The target is a STAS/SEC14 domain-containing protein.

Target sequence: MNNENPRIEWSQISGKECLRFIFGERLTVKEAEVAISEWRKAFQSRIDKSIILIWDCNKMKGYDSDARVKWTEALKEMKSQIDSIWLISESQIIRMGASVMGFFTSLEIKAISSEAEIAV

Starting minibinder sequence: SSSLRERMREIAEIAFSKLERLFRSGADDPNSDASAESDEEEARELKRAIEELKRLEAEERRA

In silico complex, binder last:
Amino acid sequence: MNNENPRIEWSQISGKECLRFIFGERLTVKEAEVAISEWRKAFQSRIDKSIILIWDCNKMKGYDSDARVKWTEALKEMKSQIDSIWLISESQIIRMGASVMGFFTSLEIKAISSEAEIAV
Amino acid sequence: SSSLRERMREIAEIAFSKLERLFRSGADDPNSDASAESDEEEARELKRAIEELKRLEAEERRA
């Protein structure tokens, strides 16, 4: 059984399709590459749809610099199919990182402390 | 591209560096008492960088 993170699964909130990423404690560049490949395939299976991204980062304590670089490149690549992005973490530091990423990519990343705050 | 956008990118890179340093310092050094105070200072510097990014983004929107 492969314990690779993040796990990526389809879900729904209020009838809207979401692609949910469940991250572990640390995102390595190898994990990012695998996750991005799965993310790309998921978006391709819905080529004419805009998709809500949910990044469950509650276990996350950090990520590699190389992983962050690849993640921002993937965001730019797939930007046209992204409806909105929600990042969930009780860590203020992780949520602040989402703000920096949003400025860097010119995307709004809505960093929240609880999944209950998602409004669709 | 403009010098304002270049400055924003520079500040964002610095902010990422500070953030990623915080991730490394907290993970593998349970015996460092100085690490907690250094992390608080780094977090404050990160907040200041984010505030500057917000200010610069607002300025870019006016231009």
């Amino acid at each position: 059984m492969n314990n690779e993170n993040p796990r990526i699964e389809w879900s729904q909130i209020s009838g809207k399709e979401c692609l949910r990423f469940i991250f572990g404690e640390r995102l390595t560049v190898k994990e990012a590459e695998v996750a991005i490949s799965e993310w790309r395939k998921a978006f391709q299976s819905r080529i004419d749809k805009s998709i809500i991204l949910i990044w469950d980062c509650n276990k996350m304590k950090g990520y590699d610099s190389d992983a962050r670089v690849k993640w921002t490149e993937a965001l730019k690549e797939m930007k046209s199919q992204i409806d909105s992005i929600w990042l969930i973490s009780e860590s203020q530091i992780i949520r602040m990182g989402a703000s920096v990423m949003g400025f860097f990519t010119s995307l709004e990343i809505k960093a929240i402390s609880s999944e209950a705050e998602i409004a669709v | 591209s403009s010098s304002l956008r270049e400055r924003m990118r520079e500040i964002a890179e610095i902010a990422f560096s500070k953030l990623e340093r915080l991730f490394r310092s907290g993970a593998d050094d349970p015996n460092s008492d100085a690490s907690a105070e250094s992390d608080e200072e780094e977090a404050r510097e990160l907040k200041r960088a984010i505030e500057e990014l917000k200010r610069l983004e607002a300025e870019e929107r006016r231009a």

All structures and outcomes here are computed rather than measured, with each effect judged at the predicted binding interface.

Checked in silico, A43R looks like a binding upgrade over the starting design. A43, on the binder's second helix, has no consistent contact with the target, whereas the longer arginine reaches target I93. Its aliphatic stem may help cover that hydrophobic side chain. Binder R5 also picks up a hydrogen bond to the backbone of target F103, so the gain may not be entirely local. A43R is carried forward as the best design so far.

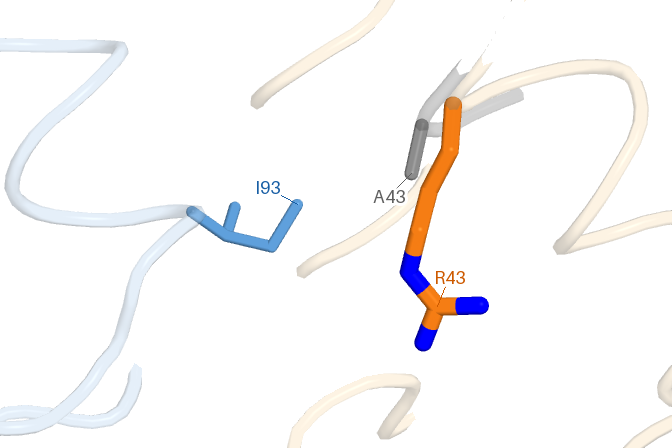
A43R beside target I93, with the old side chain in gray, the new one in orange and target residues in blue. Only one of the repeated predictions is pictured each time, with dashes for its possible hydrogen bonds; the discussion ignores those that don't recur across predictions.

The predicted outcome of A15L is a loss of binding. Alanine and leucine at this first-helix position both touch target V100, so the extra bulk finds no new partner. Nearby contacts rearrange: binder L19 trades target G97 for M96, and binder R5 loses its hydrogen bonds to target F103 and S106. A few contacts form elsewhere, but the shifts suggest that leucine disturbs a close fit. A15 stays.

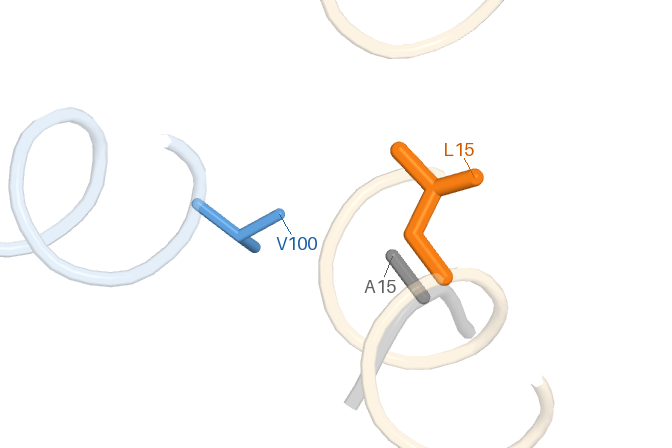
A15L beside target V100.

What F16H does to predicted binding is weaken it. F16, on the first helix, lies against target R68, V100, M101 and F104. Histidine keeps R68 and forms a hydrogen bond with it, but gives up the hydrophobic residues. A polar bond seems a poor exchange for burying a phenyl ring in this largely nonpolar patch, and F16 is retained.

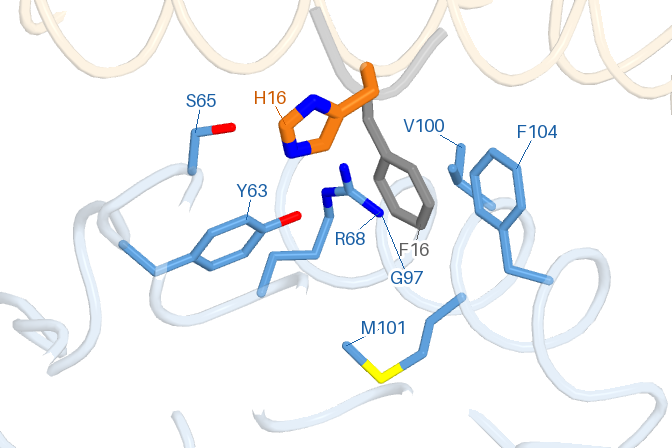
F16H among target Y63, S65, R68, G97, V100, M101 and F104.

Variant A12I is predicted to enhance affinity. Alanine on the first helix touches only target F104, while isoleucine spans both F103 and F104, plausibly burying more of their aromatic surface. The gain comes even though binder R9 leaves target F104 and binder R5 loses its hydrogen bonds to target F103 and S106, so those contacts appear dispensable. A43R/A12I becomes the best design so far and the basis for what follows.

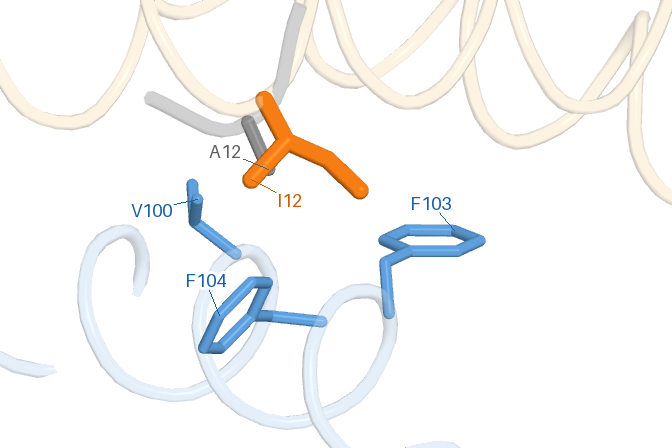
A12I beside target V100, F103 and F104.

In silico, E57Q looks like a wash against the best design so far. Glutamate and glutamine at this second-helix position both rest against target F103. They have nearly the same shape, so the contact probably depends on the side chain's carbon stem more than its charge. E57 stays.

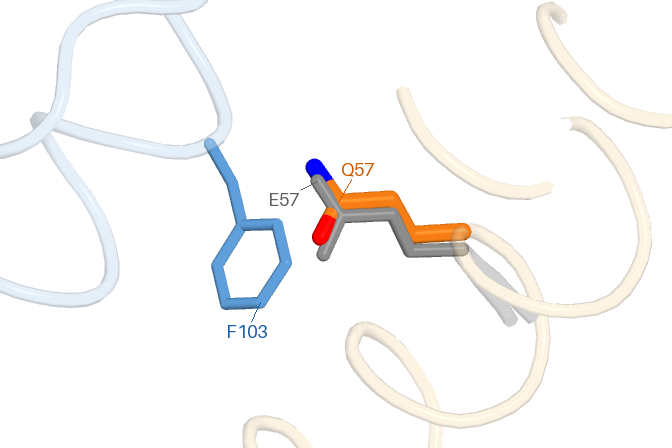
E57Q beside target F103.

The computed outcome of L19T is no real change in binding. L19, on the first helix, sits against target Y63 and G97. The shorter threonine only grazes those residues and target I93, while binder E20 gains contact with Y63. That may offset the looser packing, or leucine may contribute little to begin with. The substitution is not kept.

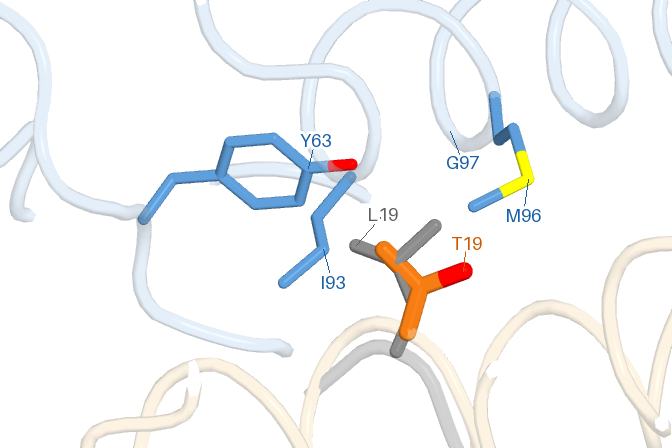
L19T near target Y63, I93, M96 and G97.

F16K sharply weakens predicted binding. Lysine still touches target F104 but loses the ring's packing with V100, M101 and R68, and it brings a positive charge close to that arginine. Binder E20 also loses its hydrogen bond and packing with target S65. As with histidine, hydrophobic contact is lost, and charge repulsion is a likely added cost. F16 remains.

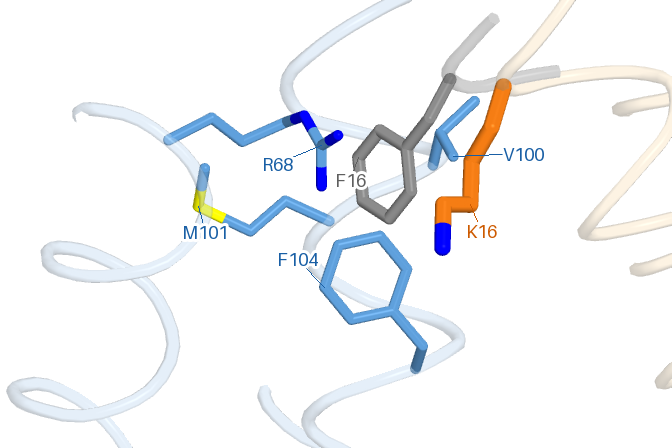
F16K among target R68, V100, M101 and F104.

Variant L19M is predicted to lower affinity greatly. Methionine touches target Y63 and G97, just as leucine does, and binder E20 gains the same Y63 contact seen with L19T. The contacts do not explain this loss. A chemically conservative substitution can evidently fare much worse than a polar one, and L19 is kept.

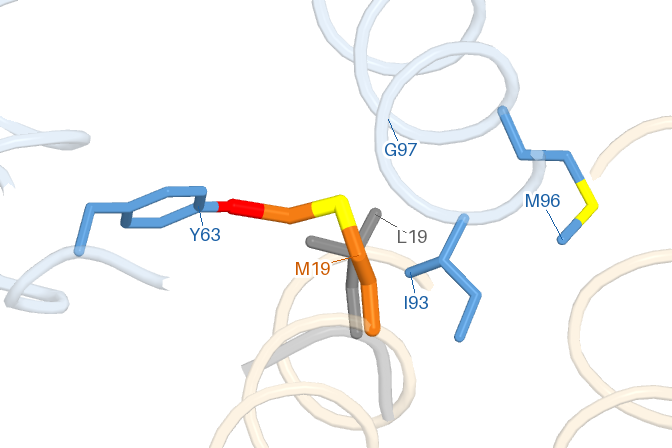
L19M near target Y63, I93, M96 and G97.

Checked computationally, F23L looks about even with the best design so far. Leucine at this first-helix position keeps all of phenylalanine's target partners: G62 and Y63 in a loop, and I93 and I94 on a helix. Binder E20 and D28 also gain hydrogen bonds to target Y63 and S91, respectively, with no net benefit. The site seems to accept a sizeable hydrophobic side chain without needing a ring. With nothing gained, F23 stays.

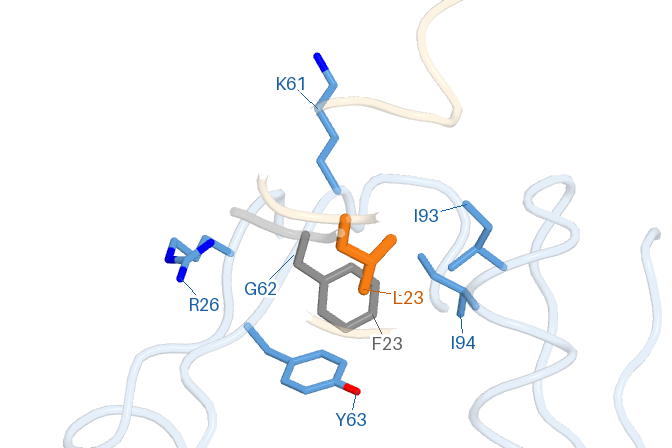
F23L among target R26, K61, G62, Y63, I93 and I94.

The modelled outcome of R24Q is essentially unchanged binding. R24, on the binder's first helix, only brushes target R26, and glutamine makes no lasting contact at all. Removing a positive charge near another might seem helpful, but the two arginines probably meet too fleetingly to matter. R24 is retained.

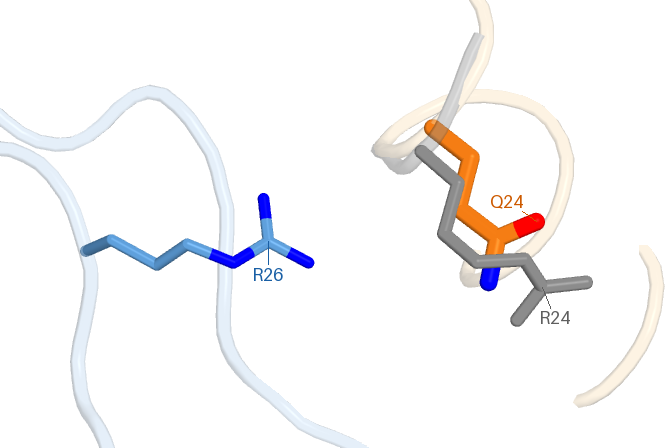
R24Q near target R26.

I50L leaves predicted binding as it is. Isoleucine on the second helix lies against target M96, S99 and V100. Leucine keeps these and also reaches F103. The two isomers seem to cover this mostly hydrophobic stretch about equally well, so the added contact brings no advantage. I50 stays.

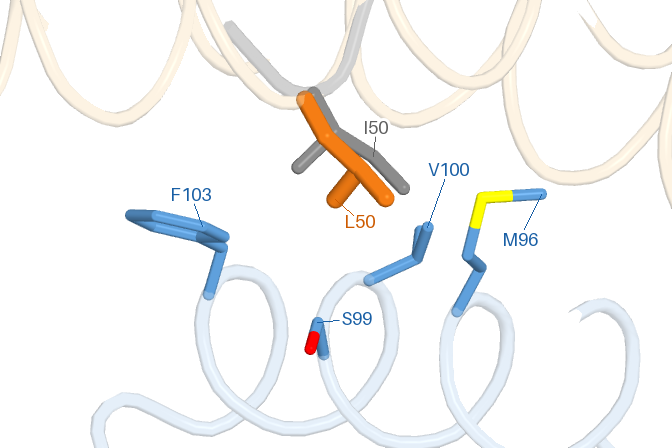
I50L beside target M96, S99, V100 and F103.

Variant F23K is predicted to lower affinity. Lysine stays against target Y63 and hydrogen-bonds to it, but loses G62, I93 and I94, and binder F16 slips away from target M101. Leucine keeps those contacts and holds level, which points to lost hydrophobic packing as the likely cause. As with F16H, a new hydrogen bond does not appear to compensate. The substitution is dropped.

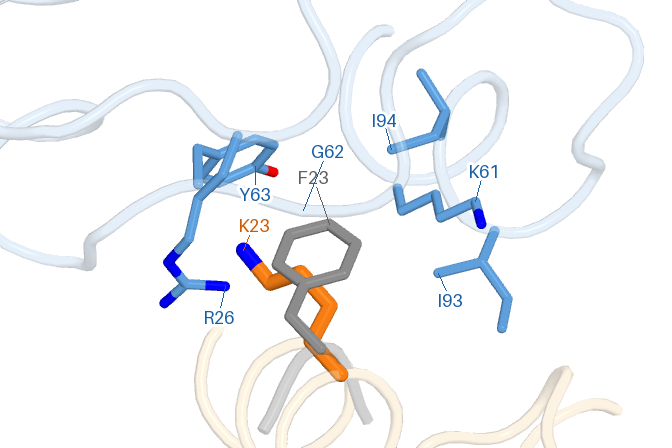
F23K among target R26, K61, G62, Y63, I93 and I94.

In silico, K47R looks neutral for binding. K47, on the second helix, leans on target M96, while arginine only skims M96 and Q92. The charge is preserved, and the lighter touch on M96 has no evident cost, suggesting a peripheral contact. K47 stays.

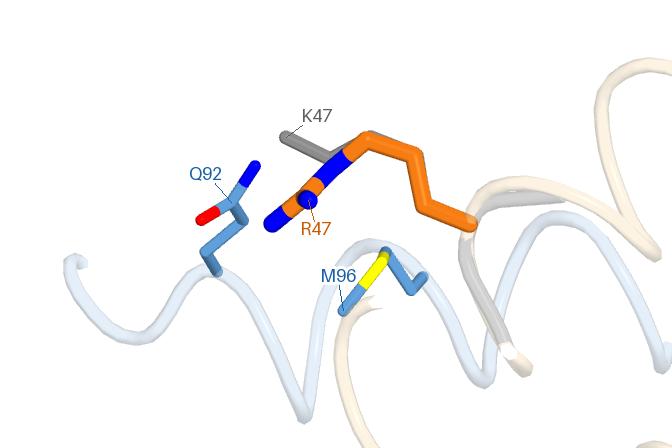
K47R near target Q92 and M96.

The predicted outcome of A15V is a large loss of binding. Valine, like alanine, touches only target V100. Binder F16 loses target F104 and binder R43 loses target I93, and new contacts from binder L19, E20 and D28 do not make up the difference. Both larger residues tried at position 15 do worse than alanine, which suggests there is little room here. Valine branches right beside the backbone and may be especially hard to fit at such a close approach. A15 is kept.

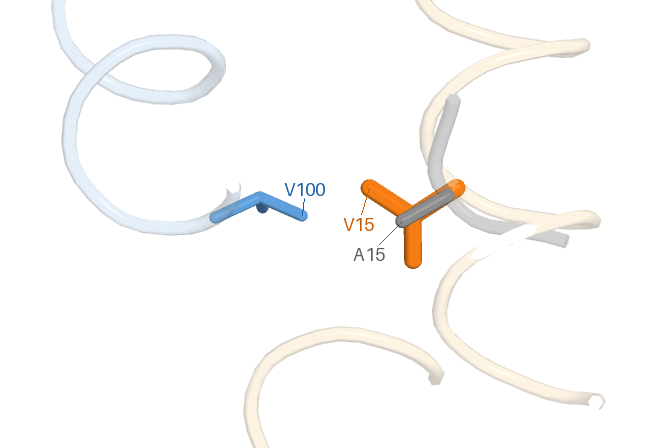
A15V beside target V100.

M8Q makes no real difference to predicted binding. Methionine on the first helix has only a glancing contact with target F103, and glutamine has none that persists, so the position appears marginal. Elsewhere, binder D28 gains a hydrogen bond to target S91 and binder R43 loses target I93. That this costs nothing overall cautions against crediting the A43R gain to the I93 contact alone. M8 stays.

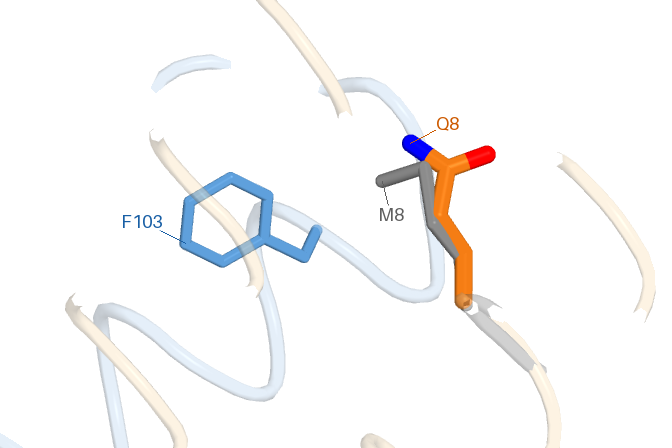
M8Q near target F103.

Variant K47E is predicted to preserve affinity. Glutamate keeps lysine's contact with target M96 and adds a hydrogen bond to target Q92. Lysine, arginine and glutamate all perform alike, so charge seems unimportant here, and the new bond may gain little over bonding to water. K47 is retained.

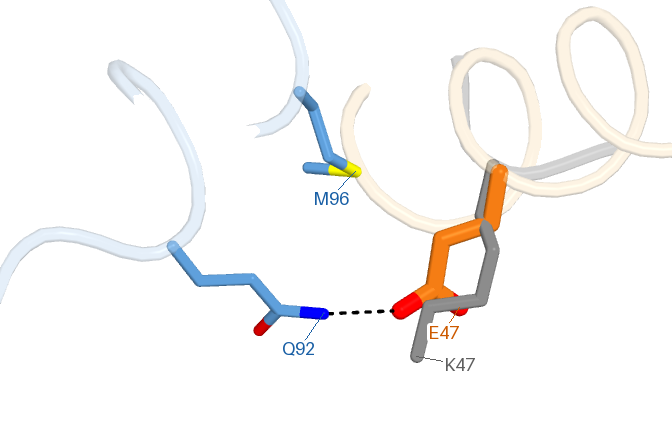
K47E near target Q92 and M96.

Checked in silico, L19F looks like a wash. Phenylalanine keeps target Y63 and G97 and extends to I93, but its neighbours shift. Binder F23 loses target I93 and gains M60, binder E20 moves its hydrogen bond from target S65 to Y63, and binder D28 bonds to target S91. The ring appears to redistribute contacts more than add to them. Since both threonine and phenylalanine are tolerated, size does not account for methionine's poor showing. L19 stays.

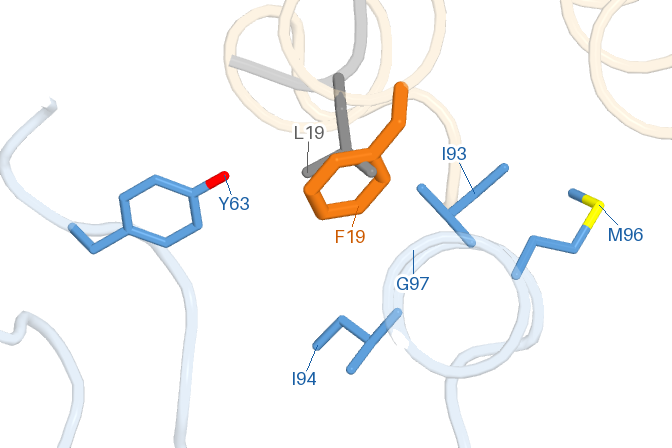
L19F among target Y63, I93, I94, M96 and G97.

The best design overall is A43R/A12I, which is predicted to bind far better than the starting design and has a confidently modelled interface.

Final sequence: SSSLRERMREIIEIAFSKLERLFRSGADDPNSDASAESDEEERRELKRAIEELKRLEAEERRA

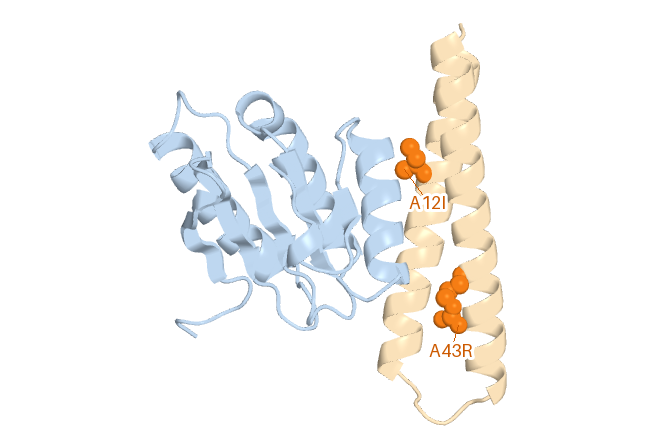
The whole final complex, with the target in pale blue, the binder in pale orange and the substituted side chains, I12 and R43, as orange spheres.

For this target, the predictions favor two binder helices that cover the largely hydrophobic helical surface from I93 to F104, with the first also reaching target G62, Y63, S65 and R68. On that first helix, they favor isoleucine over alanine at position 12 to span target F103 and F104, and a small alanine at 15 opposite target V100. Position 16 does best with phenylalanine against target R68, V100, M101 and F104. Position 23 suits a sizeable hydrophobe, phenylalanine or leucine, between target Y63, I93 and I94. Position 19 accepts leucine, threonine or phenylalanine. Binder E20 forms a salt bridge with target R68 and a hydrogen bond to S65, and binder L22 touches target I93, though neither position is tested by substitution.

On the second helix, the predictions favor arginine over alanine at position 43, near target I93, and accept isoleucine or leucine at 50, against target M96, S99 and V100. Binder L46 meets target M96, and binder L53 and K54 meet target F103, all untested. Binder positions 8, 24, 47 and 57 tolerate the polar or charged replacements tried.

The predictions argue against enlarging position 15, placing methionine at 19, or trading hydrophobic packing at 16 or 23 for a polar group, even one that forms a hydrogen bond. Lysine at 16, next to target R68, is especially disfavored.